Designing a minibinder against a Symbiobacterium thermophilum cofactor biosynthesis protein

The binder covered a surface made of a loop near the target's N-terminus, a neighbouring patch of loops and strands bearing charged and aromatic side chains, and part of a helix near the C-terminus. The target was the dinitrogenase iron-molybdenum cofactor biosynthesis domain-containing protein of Symbiobacterium thermophilum, and the binder was a helical miniprotein of 79 residues. All structures and binding effects described here, however plausible, were computed and not measured.

Target sequence: MFALKGVQPVRIAVTALQPGPDSSVARALDRAPYLVVYDTATGTWQALDNRPVRKVSGCPADAAAELLERHRVDVLLTGTYGPAAYRALQDRFIRVRDGAAGTVRHAVSRFLQPAKATRHHHFQ

Starting binder sequence: SSAEAYVALLRSLNLTPDDFKFITYKEVKYLFKDQGDKKAAKEIIENLTEKQARRVLELFREMGEEEIARFVEEVIAEN

The predicted pose of the binder on its target:
Amino acid sequence: MFALKGVQPVRIAVTALQPGPDSSVARALDRAPYLVVYDTATGTWQALDNRPVRKVSGCPADAAAELLERHRVDVLLTGTYGPAAYRALQDRFIRVRDGAAGTVRHAVSRFLQPAKATRHHHFQ
Amino acid sequence: SSAEAYVALLRSLNLTPDDFKFITYKEVKYLFKDQGDKKAAKEIIENLTEKQARRVLELFREMGEEEIARFVEEVIAEN
Repeated sequence: MFALKGVQPVRIAVTALQPGPDSSVARALDRAPYLVVYDTATGTWQALDNRPVRKVSGCPADAAAELLERHRVDVLLTGTYGPAAYRALQDRFIRVRDGAAGTVRHAVSRFLQPAKATRHHHFQ
Repeated sequence: SSAEAYVALLRSLNLTPDDFKFITYKEVKYLFKDQGDKKAAKEIIENLTEKQARRVLELFREMGEEEIARFVEEVIAEN
């Protein structure tokens, strides 16, 4: 059996304090201990251990973005992000949204709703 | 088709035009380069508006992906 075929599901990650969908959203990518990924095709959750990114010799934001890329994440929801995180994500074609709060599950639910007023641009 | 369902899912999300462009670029690149699945890549392009497909084409050109850019241009020309 070879690698996955065909069109891949849209995958949404959230910075998280604990490794599950009932976790509180964590403030920032490079400091979040976990990244919780929602697979829109299967409706399942996967927790990624992000703690090692602080131990890299390079940029933690870059290491975290690389981890997201390896797991084929399309969108990151987070509390906030700075220029290093933004650039690292953009270089890997990962879209980012700030202003995520509450639980991981709630942040994903709000993002997936076709709601008129819930979306915020990250422009200055 | 699965490409049709994928594009419909993307349209249902709160995506800006830039988000839509970058996500579809990444998926087409994955299908074409990593999977060797030109059929699925073509089907995604065919489910985009001409304006959307040309934005993705421009991005492939900007990133230096000449082979994929030519492929996308040919798919656009067929429709």

In the starting model, the binder's second helix made most of the contacts. Its Asp19 paired with target Arg95 and Arg97, its Phe22, Tyr25 and Lys26 gathered around target Phe93, and its Glu27, Tyr30 and Leu31 lay along the N-terminal loop at target Val7 and Gln8. The first helix added nonpolar contacts with target Val7, Val10 and Leu112. Each mutant carried a single mutation and was compared with the parent, meaning the best design up to that point.

Y25R lowered predicted affinity. Binder Tyr25, in the second helix, had rested against target Phe93, and with arginine there the complex could not be modelled with confidence. A flexible, charged side chain is probably a poor substitute for a ring at this spot, particularly with target Arg95 in the neighbourhood, but there were no reliable new contacts to confirm this. The starting design remained the parent.

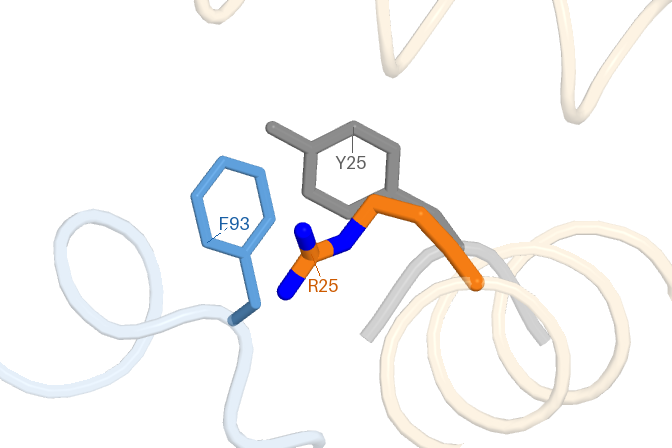
Y25R beside target Phe93, with the old side chain in gray, the new one in orange and target residues in blue, as in all the close-ups. The close-ups each come from a single predicted structure, whose polar contacts are dashed; some don't hold up in repeat predictions, and the text doesn't count them.

With L31R, predicted affinity was essentially unchanged. Leu31, farther along the same helix, had packed against target Val7, whereas the arginine only grazed target Gln8. Binder Tyr6 also lost its contact with Val7. These nonpolar contacts were evidently dispensable in the starting design, but the arginine offered nothing in return and was not kept.

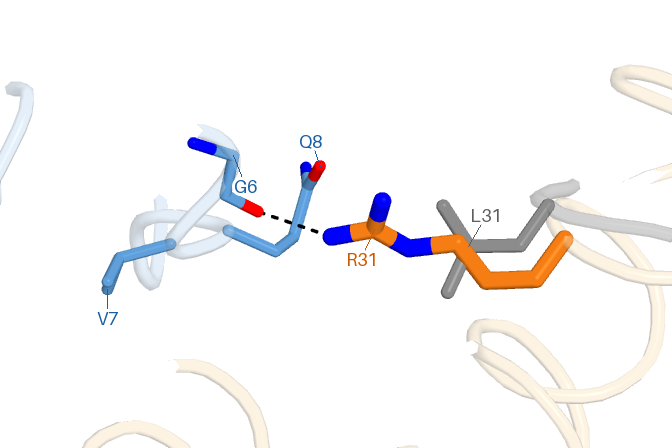
L31R with target Gly6, Val7 and Gln8.

F22W scored level with the parent. Tryptophan lay against target Phe93 and Arg95, just as the phenylalanine had in the second helix. Salt bridges appeared elsewhere, from binder Asp18 to target Arg95 and from binder Glu27 to target Arg72. Neither the larger ring nor the added ion pairs brought a net benefit, and Phe22 stayed.

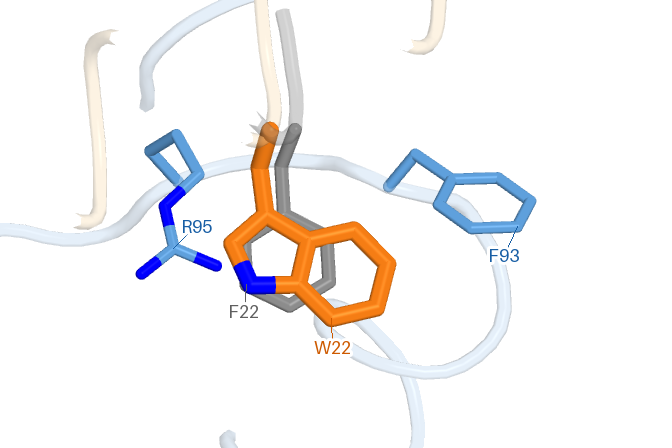
F22W with target Phe93 and Arg95.

F22V raised predicted affinity and became the new parent. Though much smaller, valine still reached target Phe93 and Arg95, and binder Asp18 formed a salt bridge with Arg95. That bridge had also appeared with tryptophan, so it was unlikely to be the whole explanation. A compact, branched side chain may simply have fitted between the helix and these target residues more comfortably than a ring.

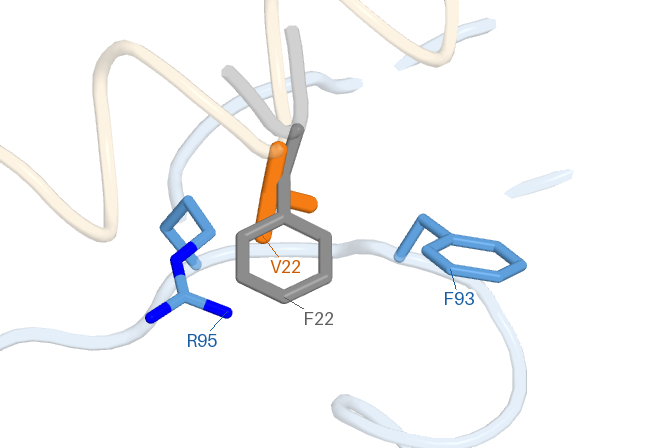
F22V with target Phe93 and Arg95.

Predicted affinity fell sharply with L10V. At this position in the binder's first helix, both leucine and valine made only glancing contact with the target's Val10, yet the binder as a whole shifted. Binder Leu9 came off target Val10, binder Ile23 came off target Arg95, and binder Asn14 lost a backbone hydrogen bond to target Arg97 while gaining contact with target Pro114. Leu10 may support the binder's own helix packing, which a shorter residue less suited to helices could disturb. The leucine was retained.

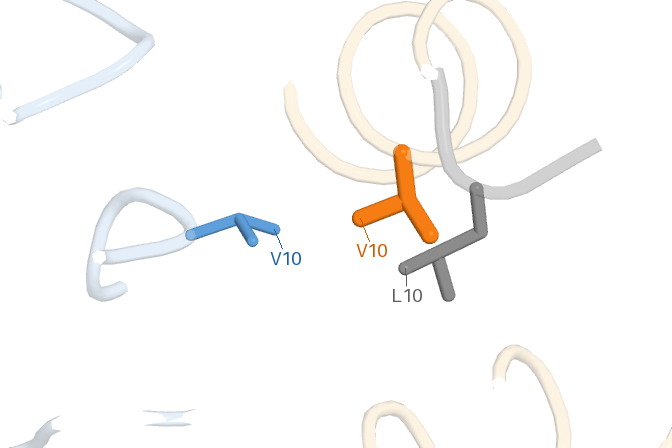
Binder mutation L10V with the target's Val10.

D19N was far inferior by the score and was discarded. Asp19, early in the binder's second helix, had lain against target Arg95 and formed salt bridges with both Arg95 and Arg97. The asparagine mutant gave no dependable binding pose. Because asparagine has nearly the shape of aspartate but no charge, the result suggested that these strand arginines needed a negative partner.

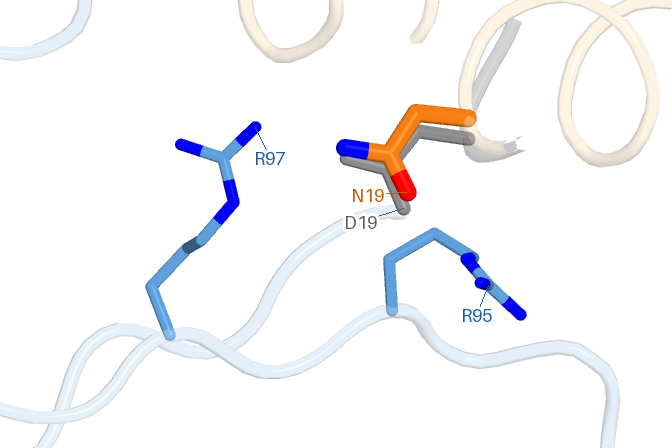
D19N, laid onto the parent's pose, with target Arg95 and Arg97.

E27Q produced a large rise in predicted affinity and was carried forward alongside F22V. In the parent, Glu27 of the second helix had packed on target Gln8 and hydrogen-bonded to its backbone. Glutamine preserved both interactions and also touched target Val7. Around it, binder Tyr30 gained a hydrogen bond to the backbone of target Leu4, binder Leu31 settled against Val7, and binder Tyr6 reached target Val10. A neutral amide is easier to shield from water than a carboxylate and can donate hydrogen bonds as well as accept them, which may have let this loop lie closer to the binder.

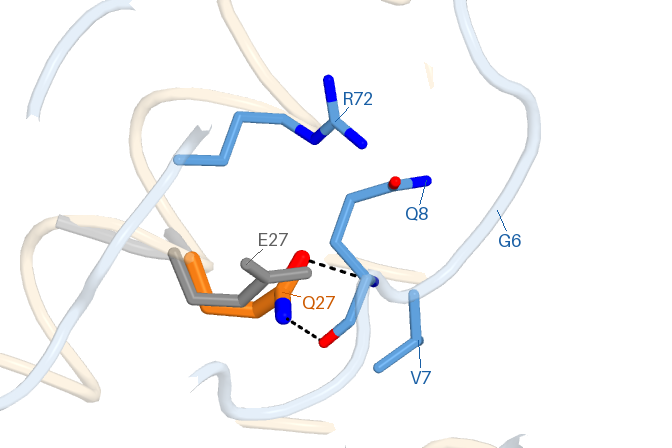
E27Q with target Gly6, Val7, Gln8 and Arg72.

S2P left predicted affinity about where it was. Serine and proline both contacted target Val7 from the start of the binder's first helix. Proline is usually tolerated in a helix's opening turn, where its missing backbone hydrogen matters little, and that may explain the neutral result. Ser2 was kept.

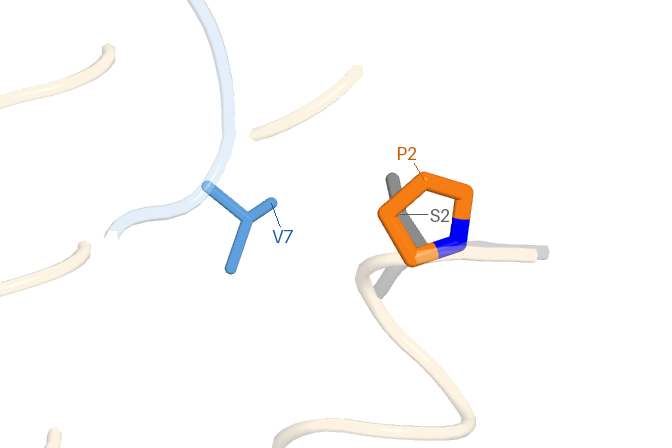
S2P with target Val7.

D19N, tested again on the parent that now carried Gln27, caused another steep fall in predicted affinity. With the salt bridges from binder Asp19 to target Arg95 and Arg97 no longer possible, the model again found no convincing placement. The improvement at the N-terminal loop apparently could not compensate for the lost charge, and the aspartate stayed.

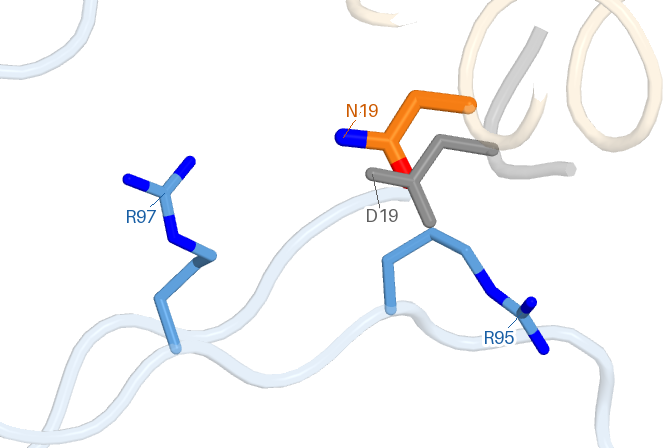
D19N with target Arg95 and Arg97.

D19E was neither superior nor inferior by the score. Glutamate kept the packing against target Arg95 and the salt bridge to Arg97, but not the bridge to Arg95. The binder shifted, so that its Tyr6, Leu9 and Leu10 left target Val10 while its Ile23 moved onto that residue. Set beside the asparagine results, this implied that negative charge mattered more at position 19 than exact length. The parent did not change.

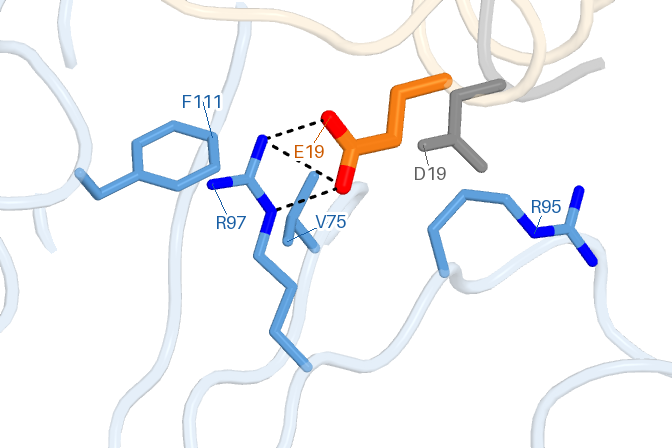
D19E with target Val75, Arg95, Arg97 and Phe111.

A3S made no appreciable difference to predicted affinity and was not adopted. Alanine and serine, near the start of the binder's first helix, each just brushed target Val7. Binder Ile44, in the third helix, lost its contact with Val7 at no evident cost. A small polar side chain seemed as acceptable here as a small nonpolar one.

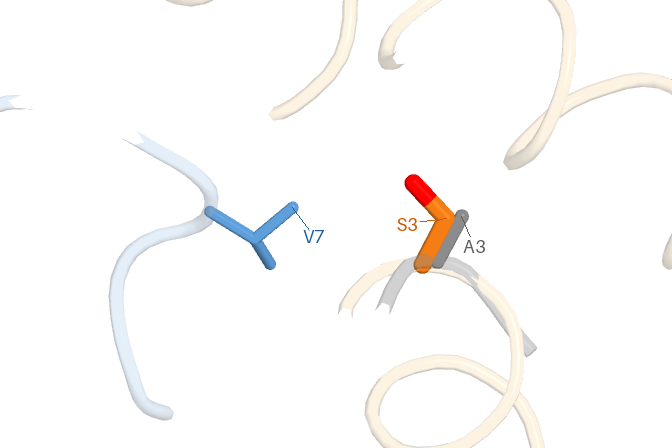
A3S with target Val7.

For K26V, predicted affinity fell a long way. Lys26, in the middle of the binder's second helix, had formed a salt bridge with target Asp74, donated hydrogen bonds to the backbone of target Val73 and Phe93, and packed against Phe93. Valine has neither the reach nor the charged amino group for those polar interactions, which probably explains why the mutant could not be placed reliably on the target. Lys26 stayed.

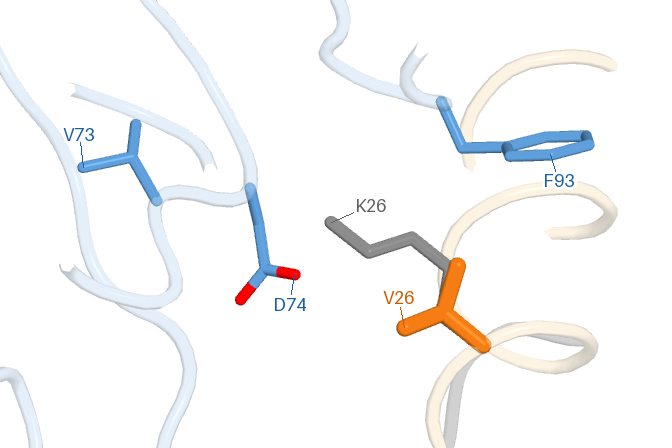
K26V, laid onto the parent's pose, with target Val73, Asp74 and Phe93.

Predicted affinity held steady with N14A. Asn14, in the loop between the binder's first and second helices, had touched target Ala115. Alanine gave up that contact and made a hydrogen bond to target Arg97 through its backbone, an interaction that needs no particular side chain. The asparagine appeared to contribute little, though it remained in the parent.

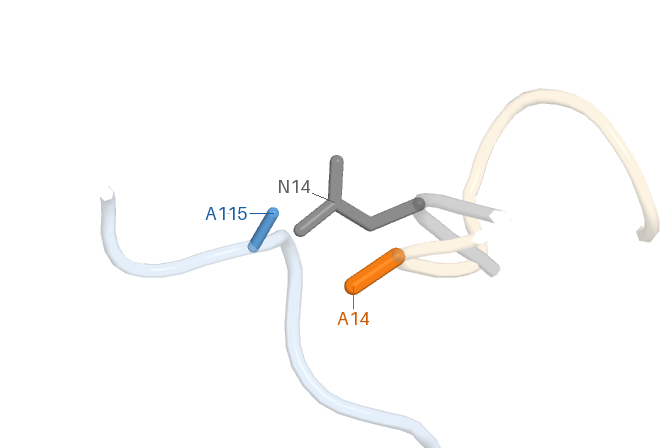
N14A with target Ala115.

L15I also scored about the same as the parent and was not kept. In the same binder loop, leucine and isoleucine both packed against Phe111 of the target's helix. The neighbouring binder Asn14 gained contact with Phe111, including a hydrogen bond between their backbones, without a net gain. Either aliphatic shape seemed adequate against this ring.

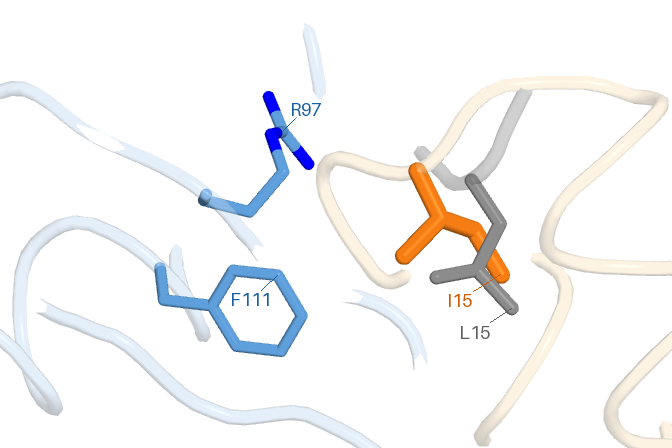
L15I with target Arg97 and Phe111.

V22I brought no clear change in predicted affinity, so Val22 stayed. Isoleucine contacted target Phe93 and Arg95 as valine had. This fitted the idea that binder position 22 preferred a compact, branched aliphatic residue to an aromatic one, with room for an extra carbon, although the rings had been tested only in the starting background.

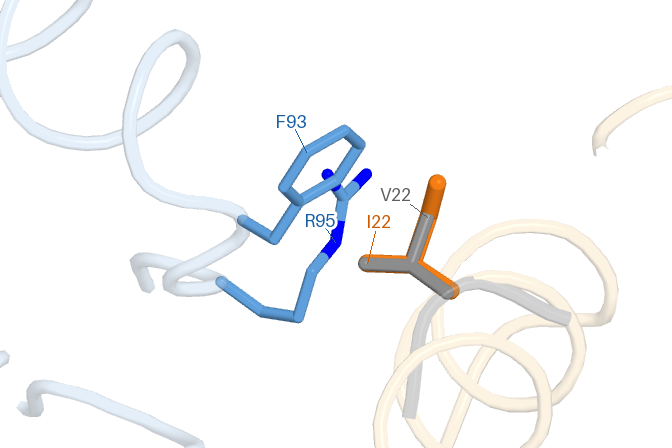
V22I with target Phe93 and Arg95.

K26H was inferior by the score and was dropped. Histidine still packed against target Phe93, but it lost the lysine's salt bridge to target Asp74 and its hydrogen bonds to the backbone of Val73 and Phe93. The penalty was smaller than with valine, perhaps because the ring preserved some packing. Both mutants pointed to the lysine's long reach and charged tip as the features this site favored.

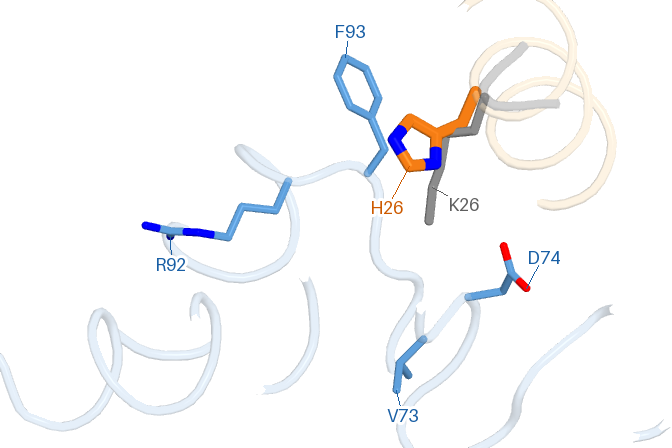
K26H with target Val73, Asp74, Arg92 and Phe93.

A3H lowered predicted affinity substantially and was not retained. Binder Ala3 had only skimmed target Val7, and histidine made no consistent contact with the target. The losses lay in the binder's second helix, where Tyr30 and Gln35 gave up hydrogen bonds to the backbone of target Leu4 and Leu31 left Val7. A new backbone hydrogen bond between binder Asn14 and target Phe111 did not make up for them. Since serine had been tolerated, the bulkier ring may have displaced the target's N-terminal loop, though the contacts did not show how.

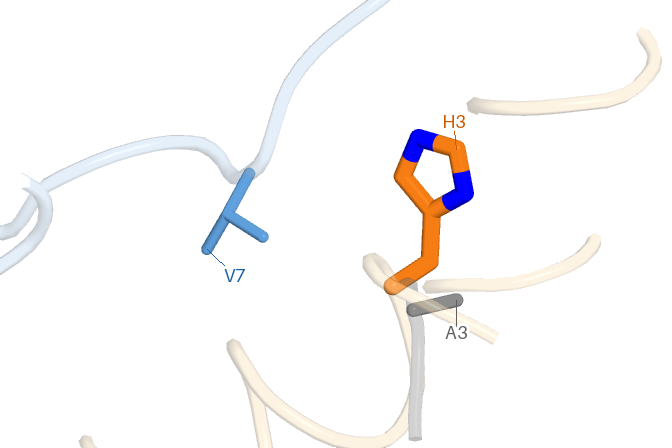
A3H with target Val7.

The best design overall was the starting binder with F22V and E27Q. It was far superior to the start by the score, and its interface was modelled with confidence.

Final binder sequence: SSAEAYVALLRSLNLTPDDFKVITYKQVKYLFKDQGDKKAAKEIIENLTEKQARRVLELFREMGEEEIARFVEEVIAEN

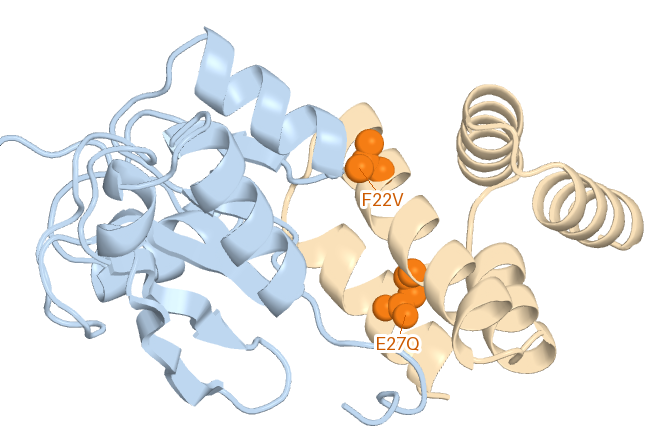
The whole final complex, with the target in pale blue, the binder in pale orange and the side chains that differ from the start as orange spheres.

Against this target, the predictions favored a binder anchored by its second helix. That meant an acidic residue at position 19 facing target Arg95 and Arg97, and a lysine at 26 reaching target Asp74 and the backbone of Val73 and Phe93. Around target Phe93, they favored valine or isoleucine at binder position 22 and tyrosine over arginine at 25. Along the target's N-terminal loop, they preferred neutral glutamine to glutamate at binder position 27, with binder Tyr30, Leu31 and Gln35 also lying against that loop in the final model.

Binder positions 2, 14, 15 and 31 tolerated the substitutions tried, but light contact with the target did not guarantee freedom, since the predictions favored a small residue at 3 and leucine over valine at 10. The changes they argued against were neutralizing position 19, replacing Lys26 with a shorter residue, putting arginine at 25, shortening Leu10 and adding bulk at position 3.